Interviewer: The residue that stands out at this site is an aspartate in the middle of an acidic loop. The target is an FeS cluster biogenesis domain-containing protein from Pseudomonadota, possibly just one domain of it.

Its sequence is: MFKITPEAAMQIKKNNTDNLPLRVAAKYEEDGSIHYGMGFDDRGLDEDITIKSEGIDIVIEASSIPILNDTTLDYAKLDGDDQSFIFINPKDPNYKAPTE

The starting antibody Fv, numbered sequentially along each chain, is: VH: DVQLQESGPSLVKPSQTLSLTCSVTGDSVTRRAWSWIRKFPGNRLEYMGYVSYSGSTYYNPSLKSRISITRDTSKNQYYLDLNSVTTEDTATYYCANGRGEYWGQGTLVTVSA VL: DIVLTQSPATLSVTPGNSVSLSCRASQSDLNYVHWYQQKSHESPRLLIKATPYLNSGIPSRFSGSGSGTDFTLSINSVETEDFGMYFCQQKKDKTSTFGGGTKLEIK

This is the structural model for those sequences.
Amino acid sequence: MFKITPEAAMQIKKNNTDNLPLRVAAKYEEDGSIHYGMGFDDRGLDEDITIKSEGIDIVIEASSIPILNDTTLDYAKLDGDDQSFIFINPKDPNYKAPTE
Amino acid sequence: DVQLQESGPSLVKPSQTLSLTCSVTGDSVTRRAWSWIRKFPGNRLEYMGYVSYSGSTYYNPSLKSRISITRDTSKNQYYLDLNSVTTEDTATYYCANGRGEYWGQGTLVTVSA
Amino acid sequence: DIVLTQSPATLSVTPGNSVSLSCRASQSDLNYVHWYQQKSHESPRLLIKATPYLNSGIPSRFSGSGSGTDFTLSINSVETEDFGMYFCQQKKDKTSTFGGGTKLEIK
């Protein structure tokens, strides 16, 4: 299942000035890599689903549901960089384990 | 909270048009997809079609020549028209949001001479 | 059109036992289904949205699994309130079809 961490939820709440659900999407590129998208949007798309994780309402685009299965959205440092949103997805060929 | 309620006639004669109204409260008819589903005697469900948030319509191919789904944004309602009905259209008709999270109570429509 | 075949047509169970309901799709590129419960004189109730997500307010004894052509609704420790009809639904390609249903009844 798709889920978010408490750290991601905290940063999403900070960014969500219009009190809209978080929309997430994923798409395979032609080279097999996965492109992720996120934004605030409450428009009803016909085949989307709404889930709740860490108190955040999340809309998953229908075509993204199988891609985002077992994916976690986190807000963390990667390789000592500043904090950013990170999609942790074992099916992603570019999967990189979180740093300590 | 979102609520849907079907209304319309319970009896329609063959060859006439079946017309139903779904009244929506707690959400905007322009922000979501809204569908019609029917349940035949014998517990078979049939998805009839929907109107999208943009107003585009999509119909079950088996009904395409007979079905029309429309909406009225000022009344926050959407509608089913099913033309040229026969006794085989006797069913309980449901309105629902496109995601299937909220359903009306259903209305039985009998098609009989 | 995508055909969904549900089996068995009727399933008799003693409360407290666990059951699995099958939904088989005619096309192999279907990645998920939705599951509904319908009791007598009630509207359908969404249980599982886009396998495996449990709908809000649905007891955790319900779960959905499967992919491709084979999908399963599992009910762990069936309760008396669970008896009724169960339907799977697919929503690929802008319209939808339902399976023929499985009736869950007391043994």

How do they meet?

Designer: The heavy chain faces the target loop around that aspartate, Asp46. The light chain covers the target's N-terminus, a strand bearing Ile49 and a helix bearing Ile65. All structures and binding outcomes here are computational estimates, not measurements.

Interviewer: The first candidate has glycine in place of heavy Arg32, phenylalanine in place of light Asn31 and proline in place of light Leu54. How does it fare?

Designer: Predicted binding is reduced. In the parent, Arg32 hydrogen-bonds to the backbone of target Asp42, Asn31 rests on target Pro66, and Leu54 makes no lasting contact. The candidate has no reliable docked model, so blame cannot be assigned.

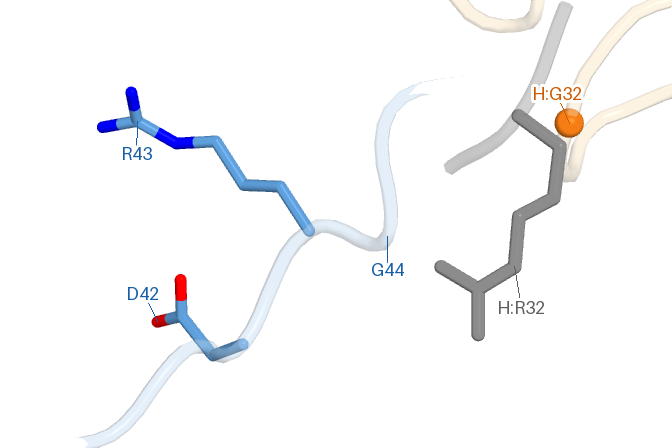
Glycine in place of heavy Arg32 near target Asp42, Arg43 and Gly44, with the old side chain gray, the new orange and the target blue. These views use one predicted model apiece and draw its polar contacts as dashes; the text counts only contacts that most of the models share.

Interviewer: What about tryptophan in place of light Tyr53, in CDR-L2?

Designer: It is computed to be unfavorable. The tyrosine lies against target Met1, Ile49 and Ile51 and hydrogen-bonds to the Phe2 backbone. A larger ring may not fit there, though its placement is uncertain.

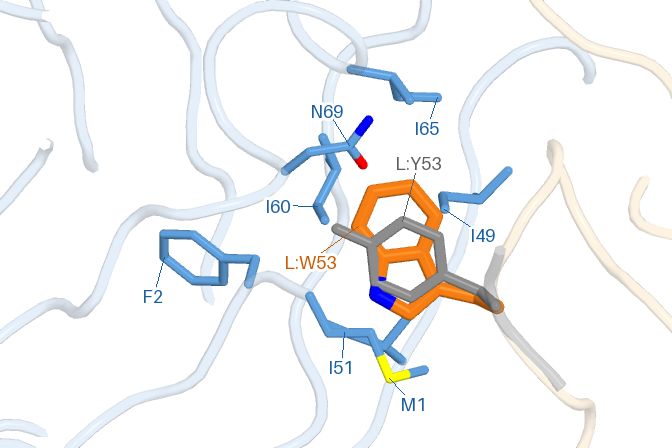
Tryptophan in place of light Tyr53, with target Met1, Phe2, Ile49 and Ile51.

Interviewer: And histidine in place of light Tyr53?

Designer: That is inferior by the score, with no dependable pose. A smaller, more polar ring probably covers those hydrophobic residues less well and may miss the backbone bond.

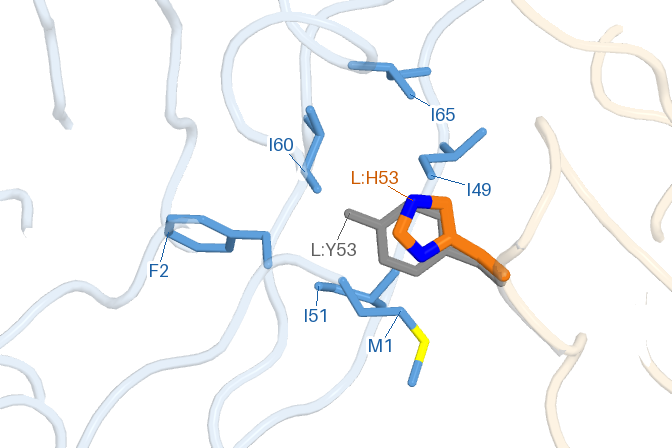
Histidine in place of light Tyr53, laid onto the parent's pose near target Met1, Phe2, Ile49 and Ile51.

Interviewer: Phenylalanine in place of light Tyr32, in CDR-L1?

Designer: Predicted binding is reduced. The tyrosine packs against target Ile65 and Pro66. Only a hydroxyl goes, and the parent's contacts do not explain why the docking becomes uncertain.

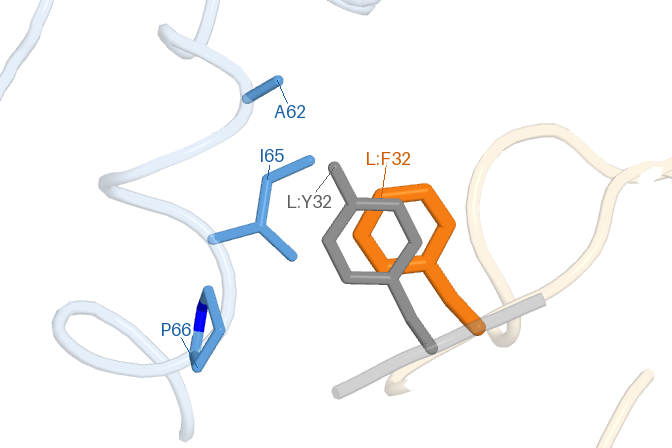
Phenylalanine in place of light Tyr32, beside target Ala62, Ile65 and Pro66.

Interviewer: How about leucine in place of heavy Arg31, in CDR-H1?

Designer: The edit is computed to be unfavorable. Arg31 forms a salt bridge with target Asp42 and a backbone hydrogen bond with Gly44. Leucine cannot pair with a charge, which may be why no clear pose emerges.

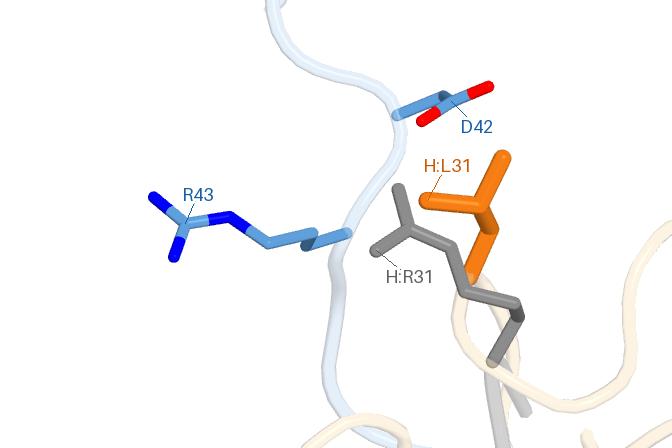
Leucine in place of heavy Arg31, near target Asp42 and Arg43.

Interviewer: Phenylalanine in place of heavy Tyr53, in CDR-H2?

Designer: By the score, it is inferior. This tyrosine leans on target Leu45, as phenylalanine could in principle. The new pose is unreliable, and the reason remains open.

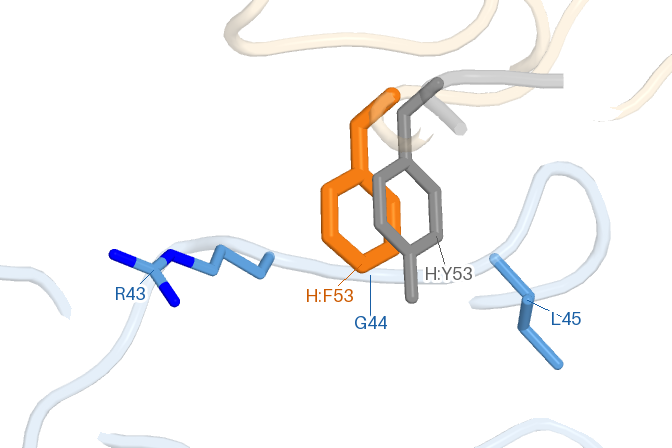
Phenylalanine in place of heavy Tyr53, with target Arg43, Gly44 and Leu45.

Interviewer: Take three light-chain edits: glutamate in place of Tyr53, leucine in place of Lys92 and asparagine in place of Asp93.

Designer: Predicted binding is reduced, and the docking is unresolved. Lys92 has no stable contact in the parent, and Asp93 only grazes target Glu47. A charge on Tyr53's hydrophobic patch is the likeliest cost, though it is not isolated.

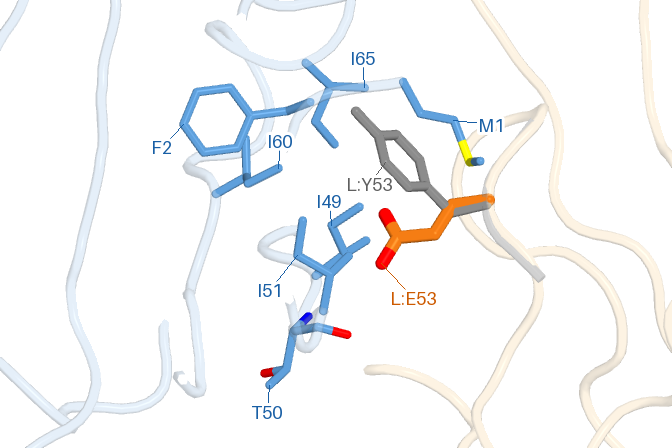
Glutamate in place of light Tyr53, laid onto the parent's pose near target Met1, Phe2, Ile49 and Ile51.

Interviewer: What of tyrosine in place of heavy Arg99, arginine in place of light Tyr32 and tyrosine in place of light Asp93?

Designer: Together they are computed to be unfavorable. Arg99, in CDR-H3, packs against target Asp48 and hydrogen-bonds to its backbone and to Thr50, while sitting near the like charge of target Arg23. The edits remove that arginine but put another by the nonpolar Ile65 and Pro66. With no trustworthy pose, their effects cannot be separated.

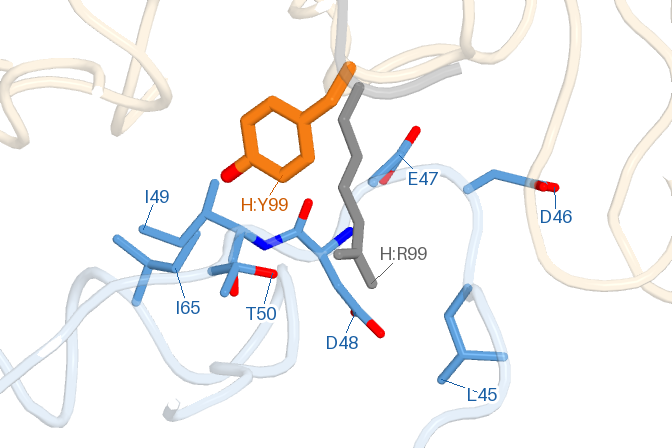
Tyrosine in place of heavy Arg99, laid onto the parent's pose along target Leu45 to Thr50.

Interviewer: Arginine in place of both heavy Tyr50 and heavy Ser52, with asparagine in place of light Tyr53?

Designer: The candidate is inferior by the score and does not dock convincingly. In the parent, Tyr50 packs against and hydrogen-bonds to target Asp46, which Ser52 just brushes. Two arginines may crowd that aspartate, while asparagine gives up the light chain's aromatic packing.

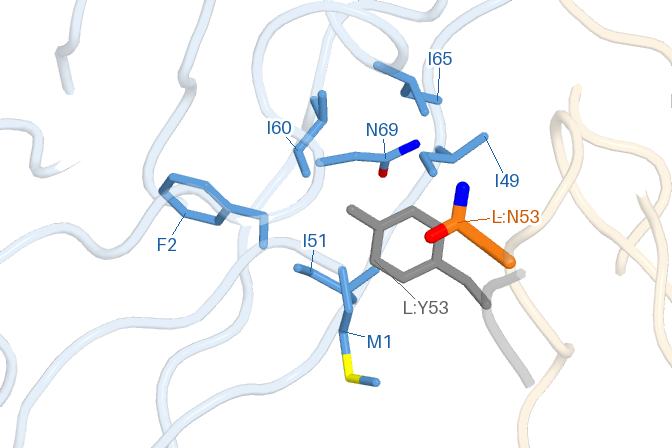
Asparagine in place of light Tyr53, with target Met1, Phe2, Ile49 and Ile51.

Interviewer: Proline in place of heavy Tyr53, plus tyrosine in place of light Lys91?

Designer: Predicted binding is reduced. The original residues lie against target Leu45 and Glu47, respectively. Proline could distort CDR-H2, and tyrosine removes a positive charge beside an acid, but the model is too uncertain to say.

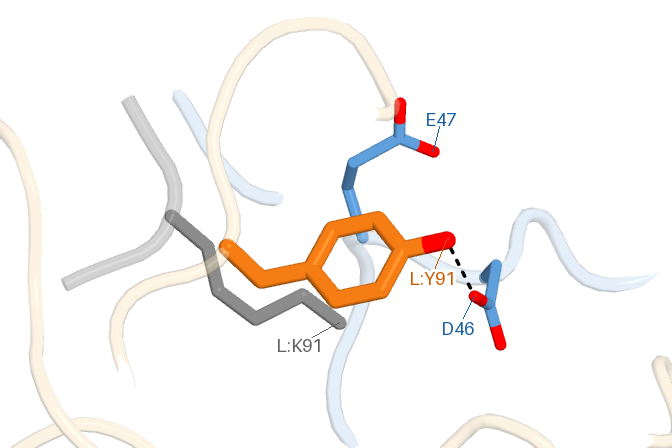
Tyrosine in place of light Lys91, near target Asp46 and Glu47.

Interviewer: Leucine in place of heavy Glu101, in CDR-H3?

Designer: It is computed to be unfavorable, with no settled pose. The glutamate hardly reaches target Thr50, so direct contacts offer little explanation.

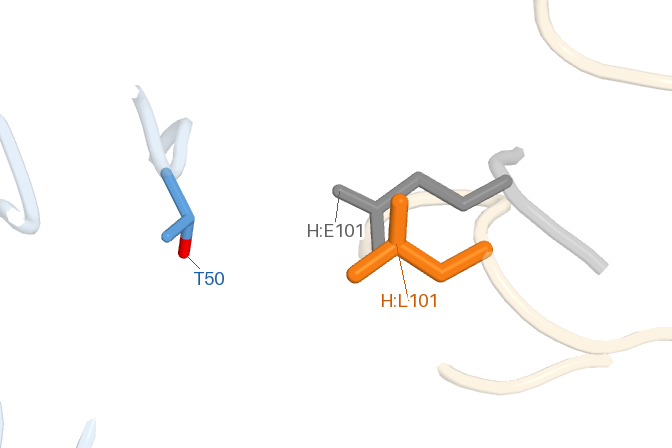
Leucine in place of heavy Glu101, beside target Thr50.

Interviewer: Glutamine in place of heavy Arg99, with isoleucine in place of light Tyr32?

Designer: Predicted binding is improved, and this becomes the parent. Gln99 hydrogen-bonds to the backbone of target Asp46 and packs against Ile49, with no charge to repel Arg23. Ile32 sits on target Ala62 and Ile65 instead of Ile65 and Pro66, and light Asn31 also reaches Ala62. Relieved repulsion and a snugger helix fit may both help, even though heavy Arg31 and Arg32 lose their bonds to Asp42, and heavy Tyr50 its bond to Asp46.

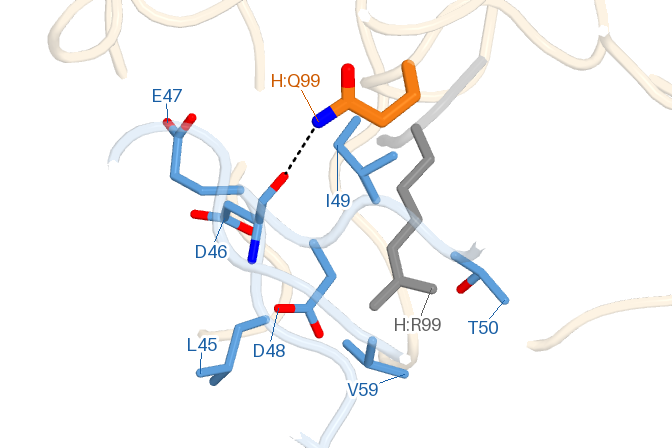
Glutamine in place of heavy Arg99, along target Leu45 to Thr50.

Interviewer: Valine in place of heavy Gly98, also in CDR-H3?

Designer: It is superior by the score and carries forward. Glycine makes no consistent contact, whereas valine lightly touches target Asp46 and Glu47. Light Ala50 picks up packing on Ile65, while heavy Gln99 leaves Ile49. Such modest contacts suggest valine may work by filling space or steadying the loop.

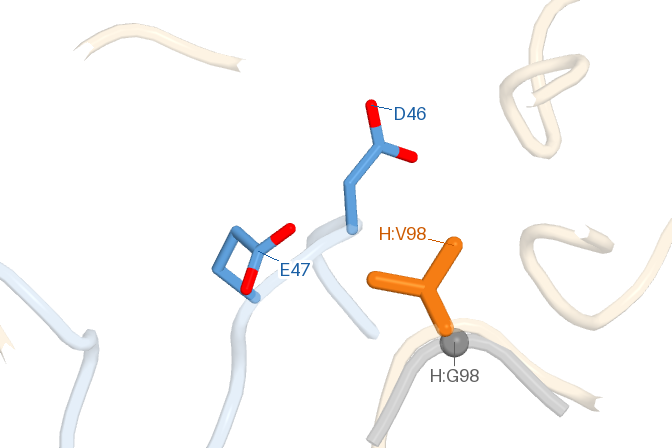
Valine in place of heavy Gly98, near target Asp46 and Glu47.

Interviewer: Now glycine in place of heavy Arg32, phenylalanine in place of heavy Tyr50 and valine in place of light Ile32?

Designer: The set is computed to be favorable, giving a new parent. Arg32 is by now off the target, as is the glycine, and Val32 keeps Ala62 and Ile65. Phe50 still packs against target Asp46 but lacks the hydrogen bond that Tyr50 shows again in the preceding parent. Light Lys94 gains a salt bridge to Asp46. Dropping the hydroxyl may free the aspartate for lysine, though no single edit can take the credit.

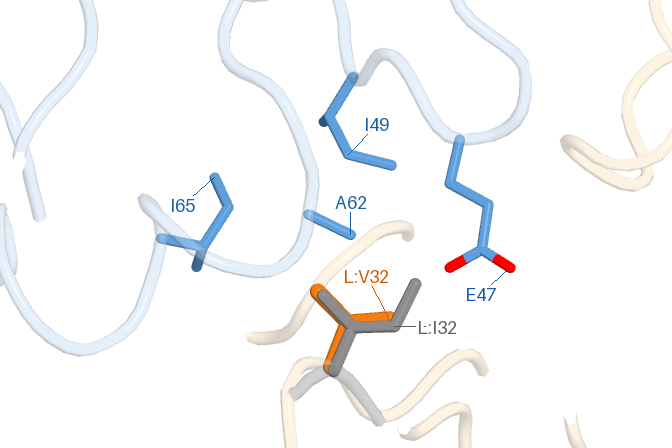
Valine in place of light Ile32, among target Glu47, Ile49, Ala62 and Ile65.

Interviewer: Serine in place of heavy Ala33, arginine in place of heavy Ser52 and tyrosine in place of light Val32?

Designer: Predicted binding is sharply reduced. Arg52 trades serine's hydrogen bond to target Asp46 for packing and a salt bridge, but Ser33 scarcely reaches that aspartate, and heavy Tyr53 loses its backbone bond to it. Tyr32 keeps only Ile65, and light Asn31 slides from Ala62 and Ser63 to Pro66. Heavy Arg31 regains Asp42 and light Tyr53 regains Ile49, so bulkier residues seem to push the antibody back toward its starting arrangement.

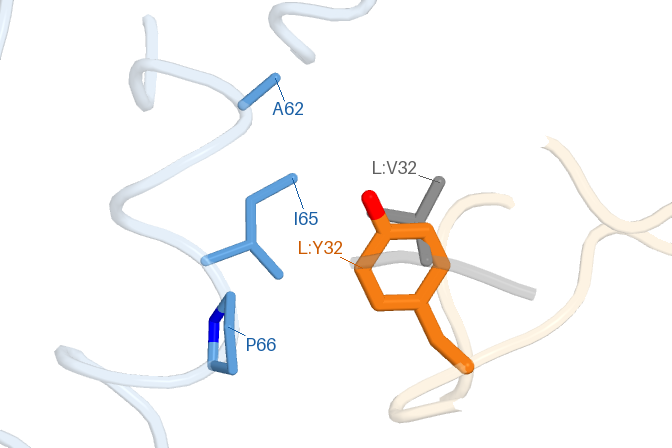
Tyrosine in place of light Val32, beside target Ala62, Ile65 and Pro66.

Interviewer: Tyrosine in place of heavy Phe50, isoleucine in place of light Pro52 and arginine in place of light Lys94?

Designer: By the score, this is far inferior. Tyr50 restores its hydrogen bond to target Asp46, but Arg94 only skims Asp46 and Glu47, without lysine's salt bridge. Ile52 meets Met1 as proline does. Heavy Tyr53 loses Asp46 and gains Gly44, light Tyr53 gains Ile65, and light Asn31 loses Ala62. A disrupted network around Asp46 is a plausible cause.

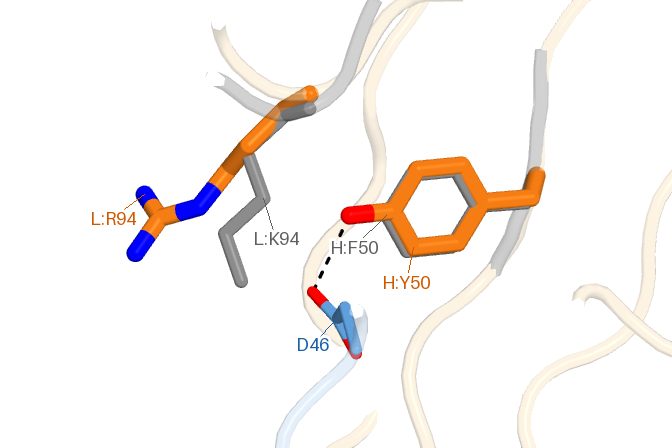
Tyrosine in place of heavy Phe50 and arginine in place of light Lys94 at target Asp46, with the parent laid onto the new pose.

Interviewer: Which design comes out best overall?

Designer: The one with heavy Gly32, Phe50, Val98 and Gln99 and light Val32. Its predicted binding is greatly improved over the start, and its interface is modelled with confidence.

Its sequence is: VH: DVQLQESGPSLVKPSQTLSLTCSVTGDSVTRGAWSWIRKFPGNRLEYMGFVSYSGSTYYNPSLKSRISITRDTSKNQYYLDLNSVTTEDTATYYCANVQGEYWGQGTLVTVSA VL: DIVLTQSPATLSVTPGNSVSLSCRASQSDLNVVHWYQQKSHESPRLLIKATPYLNSGIPSRFSGSGSGTDFTLSINSVETEDFGMYFCQQKKDKTSTFGGGTKLEIK

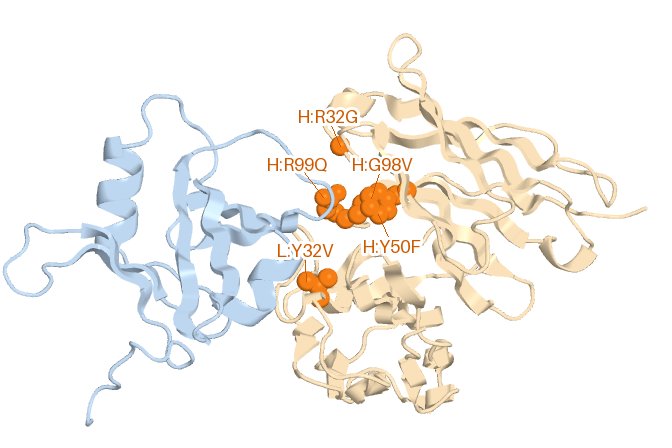
The final complex, with the target pale blue, the binder pale orange and side chains that differ from the start as orange spheres.

Interviewer: What does this target want from a binder?

Designer: The predictions favor enclosing target Asp46, with packing from heavy Ala33, Phe50 and Tyr53, hydrogen bonds from heavy Ser52 and the Tyr53 backbone, and a salt bridge from light Lys94. In CDR-H3, they favor valine at 98 against Glu47 and neutral glutamine at 99, bonding to the Asp46 and Asp48 backbone.

On the light chain, they favor a compact branched residue at 32 against Ala62 and Ile65, with Lys49 and Ala50 on Ile49. Tyrosine at light 53 covers Met1 and Ile51 and bonds to the Phe2 backbone, and every candidate replacing it scores lower.

They argue against bulk at light 32 and arginine at heavy 52 or light 94, though that evidence comes from combined edits. An extra salt bridge does not appear worth disturbing the fit around Asp46.